# Shaping a minibinder against dihydropteroate synthase

The binder covers a mostly helical surface of dihydropteroate synthase from Crossiella, an enzyme of folate biosynthesis. Alanines, leucines, a methionine, an isoleucine and a tryptophan give this surface a nonpolar character, with acidic residues and arginines alongside.

Target sequence, possibly one domain of the protein: MTPLRFGSADRDLPGDRALVLAVVDPDVAAVETALAEGADLLDLGVAGPDLIAEVRARHPRLVLAATPGDMYAQCEAGVDLLDGTGGDTEIPETAAQYGVGLIAPTAKAADWSQWLQVPAAGVLLDCPPGPDLLRRLDQPTAWPRLITLPDNGFGDEALALAALAAWRGVRVFRSREVPRVRQALEMAASIHGSRPPAAVLRALT

Starting binder sequence: NKMTAEEIVEYFIQNVDEEELEEFLESFKKSLDVLEKLMSEEDVSDSIKEDLEHMMDMTDEIIEYIEELIEEEQ

Folding the sequences together gives this model.
């Protein structure tokens, strides 16, 4: 299992569970609410450096993600994870320069492999929800995966899919629906731990 | 240590009232319906089907336990 690390080694990031990356409106109250609801890391969108710095000052150990805007200013203000799903090659170059993590499109991960050499950075493969998702969950991958759950049409289908994806080893779930996703992921982990280990039973004799 | 359906339910309902318990029941039933739909898709591998079956089996056990709890309150 590849350890997840984005940005500074001083960040808090649980290593033994699926993570909720909460998409929040760019204000401090929304940040505090998402944390109280069970978020592990926050996606601040295209937030400017002033908001990022304010959140960082309040939460020195929190992992912060952003959609690229002024990437240099965002990284200097305390961003740990850049969303590279737009495919612009400047994004992985900036991530490597600042030693921050990167969300990479699956089709680009091999081409962007140079960011794997940044000691404090991690790579998440964007695993888009869609007609090919089940096939992608069946394939082995060299990097941990992230799924962004839908905002529009969010409901029981999205939660069941998140549970299946977590069962299949997806590591990060991006969503605005923090408490419902947190609960579904905890339930999936509990159910997974109770599955009978037929192969292990033979090993114990 | 592996958890039974009873232990899982008890862990999640420690501070919920009876109305919330019925909401959990409905949510698990909807989740089961979705898992069954995923099971029926054309591109589902045997490996994914096996995982879906395990998830559906435990979801059924959780539903049954919650239904028993609700009946005891009548």

The binder has 74 residues, so any higher residue number belongs to the target. On binder helix 1, I8 and F12 lie against the target's M187, S190 and I191. Helix 2 reaches from Q183 and M187 to D156, E157 and A160. Helix 3 covers L134, L164, W167 and I191, and forms salt bridges with R168 and R195.

All structures and outcomes here are model predictions, and none has been tested in an experiment. Each variant is built from and compared with the baseline, the best design so far.

## 1. K2N

K2N is predicted to be deleterious. In the binder's opening loop, K2 rests against target S194, whereas the shorter asparagine only grazes H192. Farther away, binder K30 loses its salt bridge with D156. Either loss may contribute in this setting, and the starting design remains the baseline.

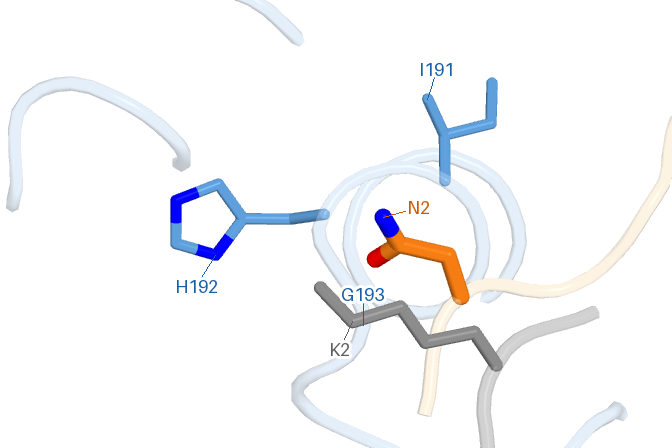
K2N near target I191, H192 and G193, with the old binder overlaid on the new pose, the old side chain gray, the new one orange and target residues blue. The close-ups each come from a single predicted structure, whose polar contacts are dashed; the text counts only contacts that most of the models share.

## 2. M55L

M55L scores above the baseline and is carried forward. On helix 3, leucine meets the same target residues as methionine: A163, L164 and W167. Being branched and less flexible, it may fill this nonpolar patch at a lower cost in conformational freedom.

The pose also shifts. Binder K2 reaches H192, and F12 gains a contact with S190 and a backbone hydrogen bond to Q183, while D51 loses its hydrogen bond to W167. The benefit therefore need not be purely local.

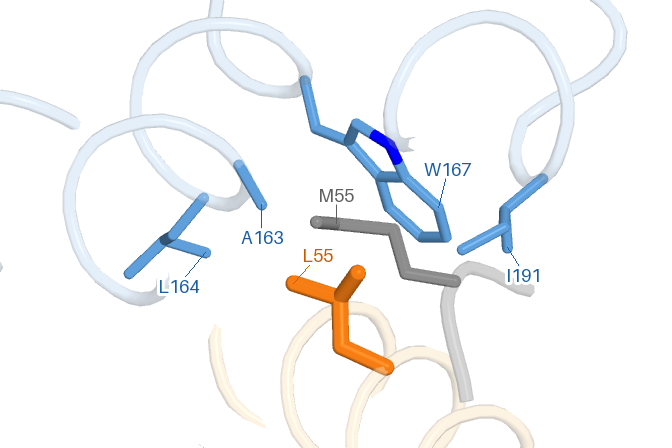
M55L beside target A163, L164, W167 and I191.

## 3. D51K

With D51K, the design is expected to be a much weaker binder, and the replacement is dropped. D51 on helix 3 lies against target W167 and forms a salt bridge with R168. With lysine there, the model cannot place the binder reliably. The likely cause is charge reversal, which turns attraction to the arginine into repulsion.

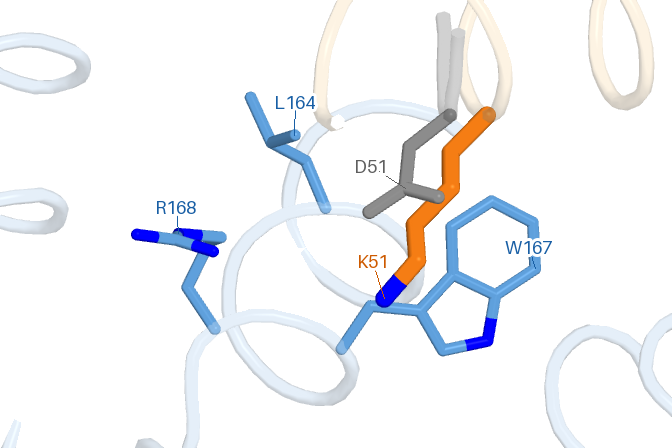
D51K with target L164, W167 and R168.

## 4. I8L/E41S

I8L/E41S scores far below the baseline. On helix 1, I8 touches target M187 and I191, but leucine keeps only I191. Binder M3 also leaves S190, and F12 loses its E186 contact and its hydrogen bond to Q183. In the loop after helix 2, E41 brushes P131 and L134, and serine still brushes L134.

The losses cluster around helix 1, suggesting that isoleucine's shape matters, although the two replacements are not tested separately. Neither is kept.

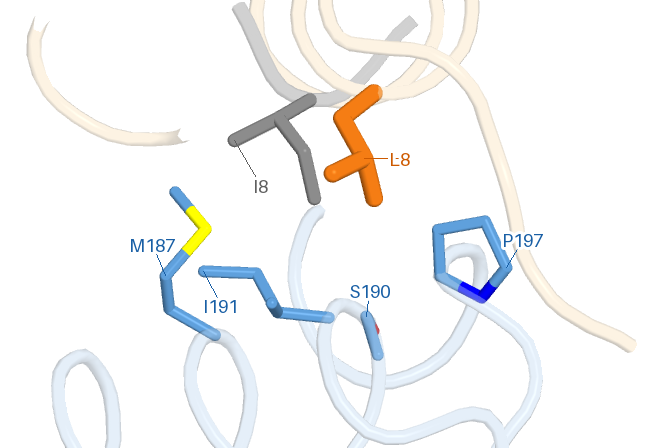
I8L among target M187, S190, I191 and P197.

## 5. I8K/F12Y/F24L/K30M

By the model, I8K/F12Y/F24L/K30M is far less likely to bind. Lysine at position 8 gives up target M187 and I191 and only skims S190. Tyrosine at 12 retains M187 but loses E186, S190 and the backbone hydrogen bond to Q183. On helix 2, L24 still grazes Q183, and M30 still meets D156.

As the pose shifts, binder S31 trades its hydrogen bond to D156 for contact with A160, and the opening loop loses contacts. Putting a charge against nonpolar M187 and I191 is a plausible problem, but no single replacement can be blamed. The baseline stands.

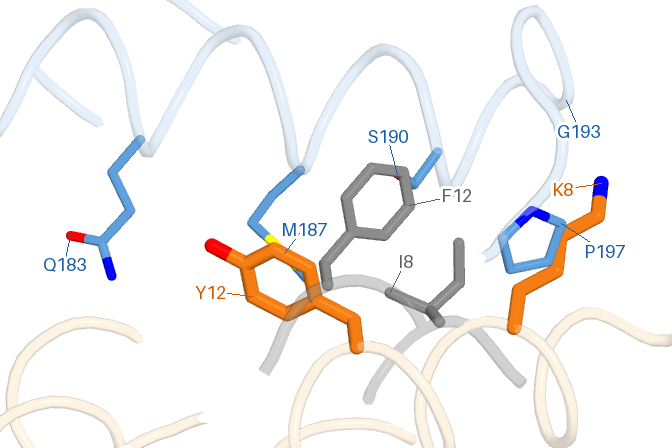
F12Y and I8K near target Q183, M187 and S190, with the old binder overlaid on the new pose.

## 6. K30E

K30E is predicted to be strongly deleterious and is discarded. Both side chains lie against target D156 from helix 2, but glutamate brings a negative charge close to the aspartate. Repulsion probably unsettles the wider interface: binder K2 loses H192, V44 loses L134, and F12 loses its hydrogen bond to Q183.

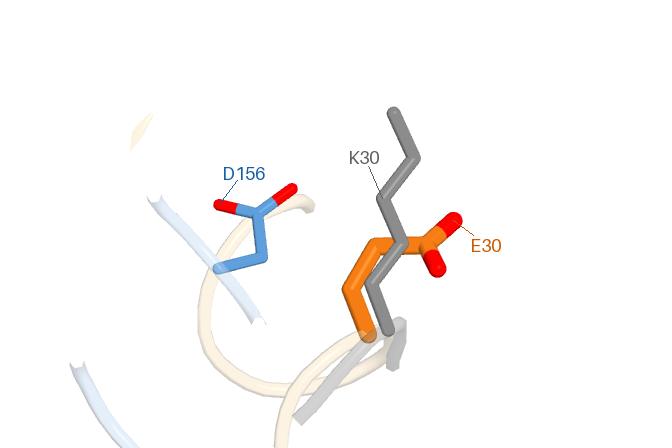
K30E next to target D156.

## 7. Q14G/F24N/S40A/L55Q

The variant Q14G/F24N/S40A/L55Q is expected to be a weaker binder. Binder positions 14 and 40 make no lasting target contact before or after, and position 24 loses only a faint touch on Q183. Glutamine at 55 keeps W167 but loses A163 and L164, plausibly because its polar amide suits that nonpolar patch poorly. Binder K2, S31 and V44 also lose interactions. The individual effects cannot be separated, and none of the replacements is kept.

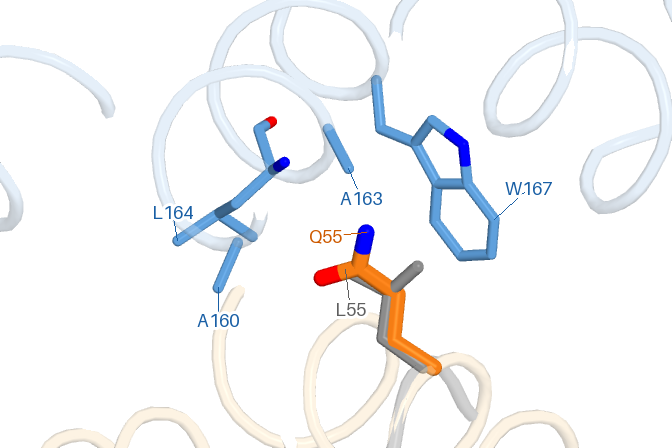
L55Q with target A160, A163, L164 and W167.

## 8. M58L

M58L makes the design far less likely to bind, by the model. M58 on helix 3 rests on target I191, and the leucine variant has no dependable bound arrangement. Methionine's longer, unbranched chain may be needed to fit here, though there are no new contacts to confirm this. The exchange that helps at position 55 thus fails one helical turn away, and the baseline still carries only M55L.

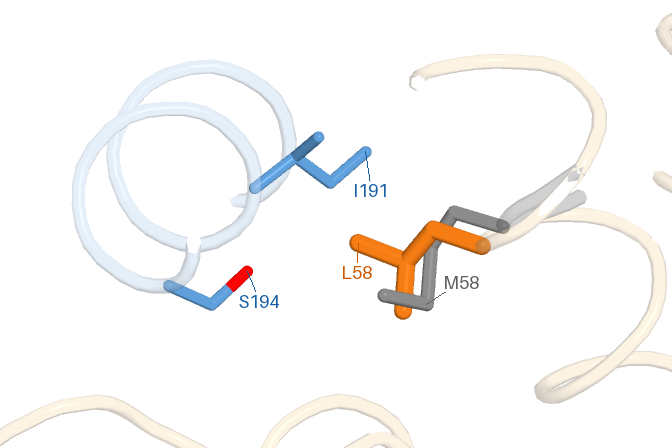
M58L near target I191 and S194.

## 9. K2N/S31R

Together, K2N/S31R is predicted to be beneficial, and both replacements join the baseline. On helix 2, S31 hydrogen-bonds to the backbone of target D156. Arginine instead stretches along D156, L159 and A160, despite approaching the like charge of R180. Binder position 2 loses H192 and has no stable partner, while M3 leaves S190.

Since K2N alone scored below an earlier baseline, S31R is the likelier source of the gain. Arginine's long carbon stem can serve as a packing surface.

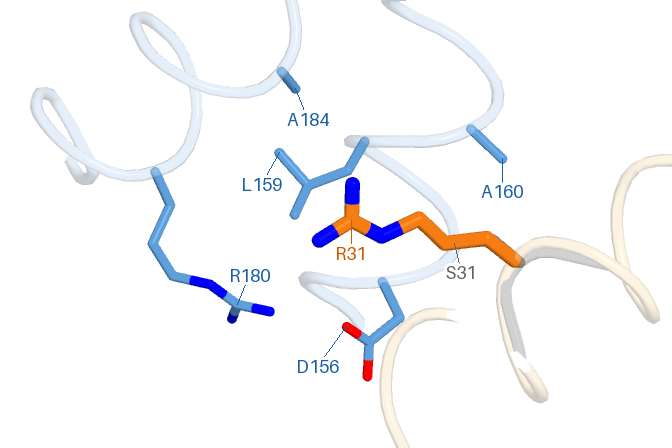
S31R among target D156, L159, A160, R180 and A184.

## 10. N1S/Y11W

N1S/Y11W scores below the baseline and is set aside. Y11 on helix 1 lies against target A199 and V200, whereas the bulkier tryptophan meets E186 in a shifted pose. Position 1, previously free, now grazes S190. Binder I8 gains S190, but S27 loses a hydrogen bond to R180. Accommodating the larger ring may cost more than the new contacts return, although its effect is not isolated.

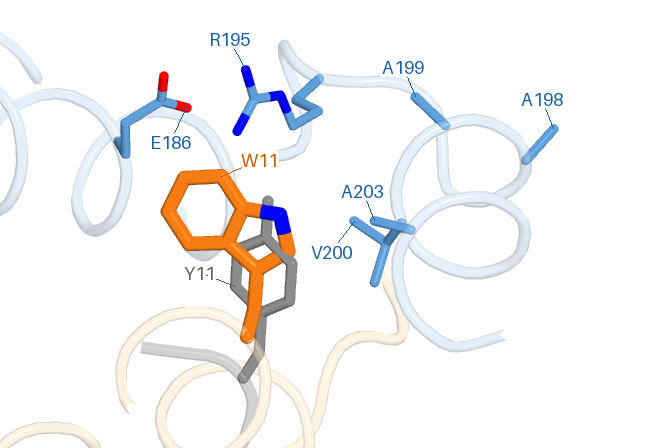
Y11W with target E186, R195, A199 and V200.

## 11. F24L/S47F

A much weaker binder is expected from F24L/S47F, so the baseline stays. Near the start of helix 3, S47 hydrogen-bonds to target R168. Phenylalanine lacks the hydroxyl and makes only glancing contact with the arginine. Position 24 loses its light touch on Q183, and a new contact between binder E42 and L134 does not compensate. The missing hydrogen bond is a reasonable explanation, but F24L may contribute too.

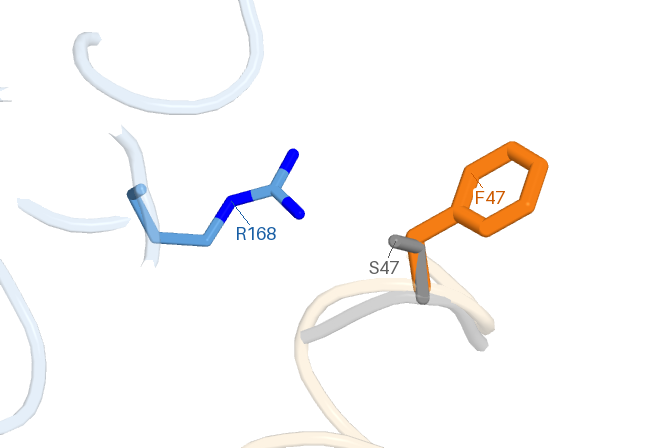
S47F beside target R168.

## 12. I13L/E50D

I13L/E50D is more likely to bind, by the model, and becomes the baseline. On helix 1, I13 has no persistent target contact, while leucine just reaches Q183 and M187. Position 50 on helix 3 stays out of steady contact with either acid. Elsewhere, binder M3 regains S190 and F24 settles against Q183. A subtle repacking is possible, but the contacts do not clearly explain the gain or assign it to either replacement.

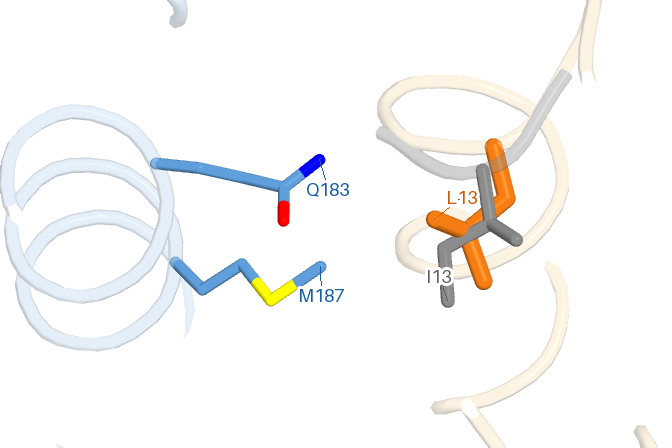
I13L near target Q183 and M187.

## 13. N1S

On its own, N1S is predicted to be neutral and is not adopted. The binder's terminal asparagine brushes target S190 and G193, and serine makes no lasting contact. Such marginal touches at a chain end appear to contribute little. This also points toward Y11W as the cause of the decline in variant 10, although the baseline there differs.

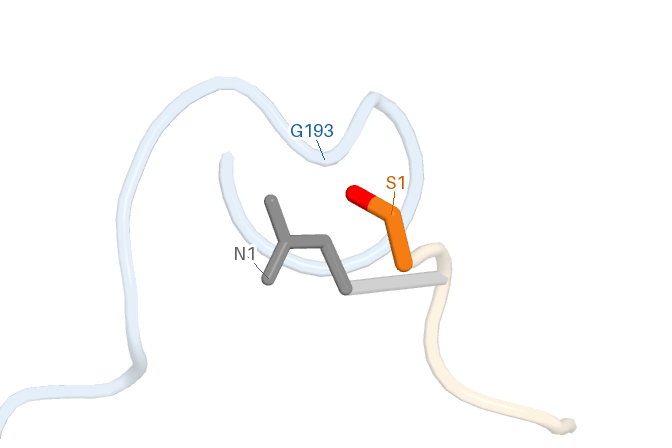
N1S near target G193.

## 14. S27D/D51Q

S27D/D51Q scores far below the baseline and is dropped. S27 on helix 2 hydrogen-bonds to target D156, while D51 lies on W167 and pairs with R168. The variant cannot be placed on the target with confidence. Chemistry suggests two possible causes: aspartate at 27 would face another acid, and neutral glutamine at 51 cannot form the salt bridge.

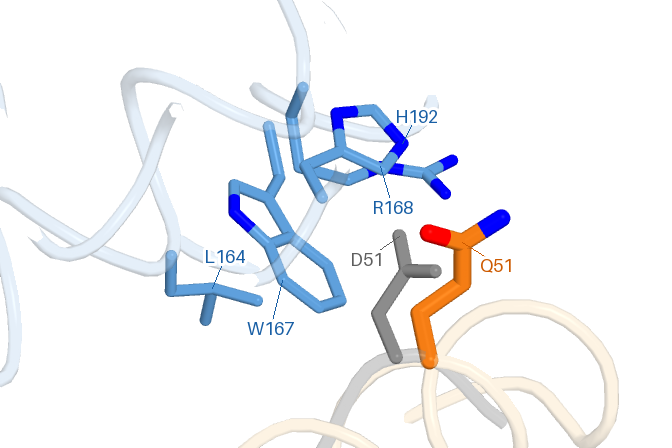
D51Q with target L164, W167, R168 and H192, the variant overlaid on the earlier design's pose.

## 15. Y11F/L55R

The pair Y11F/L55R is predicted to be strongly deleterious, leaving the baseline unchanged. Beforehand, binder Y11 only skims target A198, whereas L55 nestles against A163, L164 and W167. Afterward, no reliable pose emerges. Forcing a large, charged arginine into that nonpolar patch seems more damaging than removing a peripheral hydroxyl. This agrees with variant 7, although neither variant changes position 55 alone.

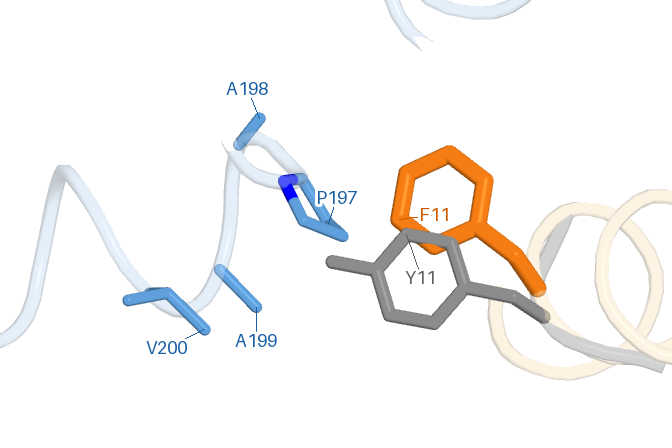
Y11F near target P197, A198, A199 and V200, the variant overlaid on the earlier design's pose.

## 16. F28V/L38E

F28V/L38E is less likely to bind, by the model, and is not retained. Both positions lie on helix 2. The smaller valine at 28 still contacts target M187, but position 38 moves from L134 to P197 as the binder adopts a different pose. Glutamate is probably a poor partner for nonpolar L134, and removing the ring at 28 may also loosen the fit.

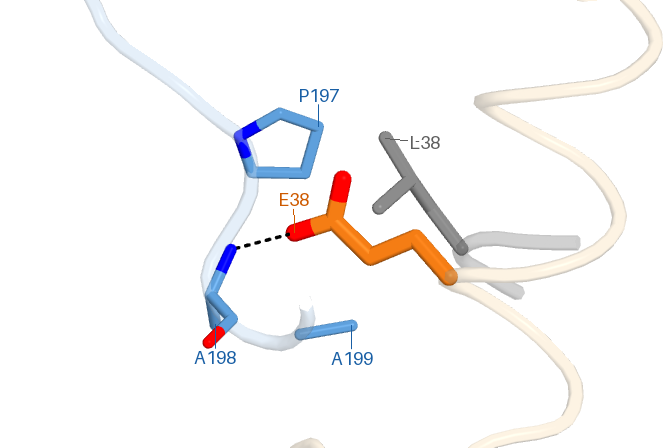
L38E near target P197, A198 and A199, with the old binder overlaid on the new pose.

## 17. Q14G/K30N/L35W/L38M

Q14G/K30N/L35W/L38M is expected to be a stronger binder, and all four replacements are kept. On helix 2, N30 stays against target D156 and adds a hydrogen bond to it. W35 retains leucine's contact with A160 and also hydrogen-bonds to its backbone, something an indole NH can do and a leucine side chain cannot. Flexible M38 keeps L134 and extends to L161. Loop position 14 still has no steady target contact.

Binder I8 gains S190 as M3 loses it, and R31 leaves both D156 and the like charge of R180. Better complementarity along helix 2 plausibly explains the gain, but no single replacement can take the credit.

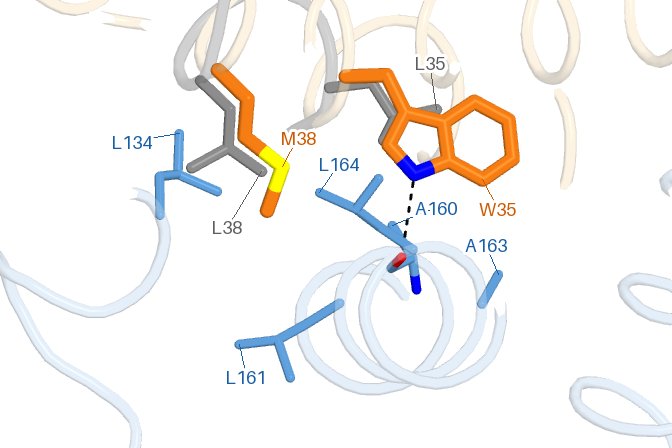
L38M and L35W with target L134, A160, L161, A163 and L164.

## The resulting design

The best design is variant 17, which carries K2N/I13L/Q14G/K30N/S31R/L35W/L38M/E50D/M55L relative to the start. It scores far above the starting binder, and its interface is predicted with confidence.

Final sequence: NNMTAEEIVEYFLGNVDEEELEEFLESFKNRLDVWEKMMSEEDVSDSIKDDLEHLMDMTDEIIEYIEELIEEEQ

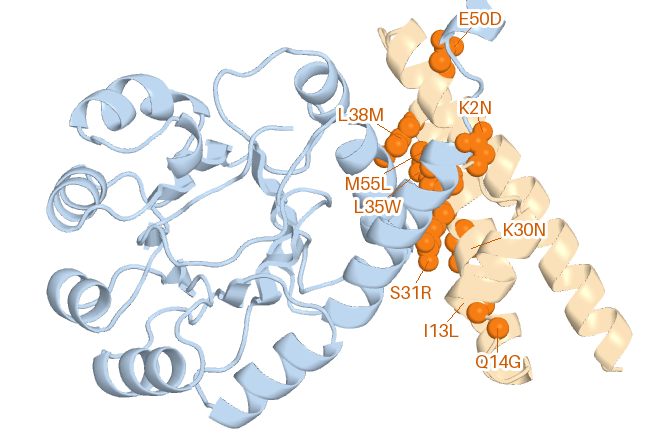
The whole final complex, with the target pale blue, the binder pale orange and side chains that differ from the start as orange spheres.

## What this target wants from a binder

The predictions favor nonpolar side chains of particular shapes across the hydrophobic surface. Binder L55 suits target L164 and W167, and M58 suits I191. I8, F12 and F28 cover the stretch from E186 to I191, while M38 meets L134 and L161. V34, I48, L52 and I62 also pack in the interface, but are never varied.

Around this surface, the model favors matched polar partners. Target R168 is served by an acid at binder position 51 and a small hydroxyl group at 47. Target D156 pairs with neutral hydrogen-bond donors, S27 and N30. Near A160, the favored design places the larger R31 and W35, though their support comes from combined replacements.

The predictions argue most directly against lysine at 51, glutamate at 30 and leucine at 58. Combined variants also caution against polar or charged residues at 8, 38 and 55, an acid at 27, and a bulky ring at 47. Even a conservative replacement needs to be judged against the particular target residues it faces.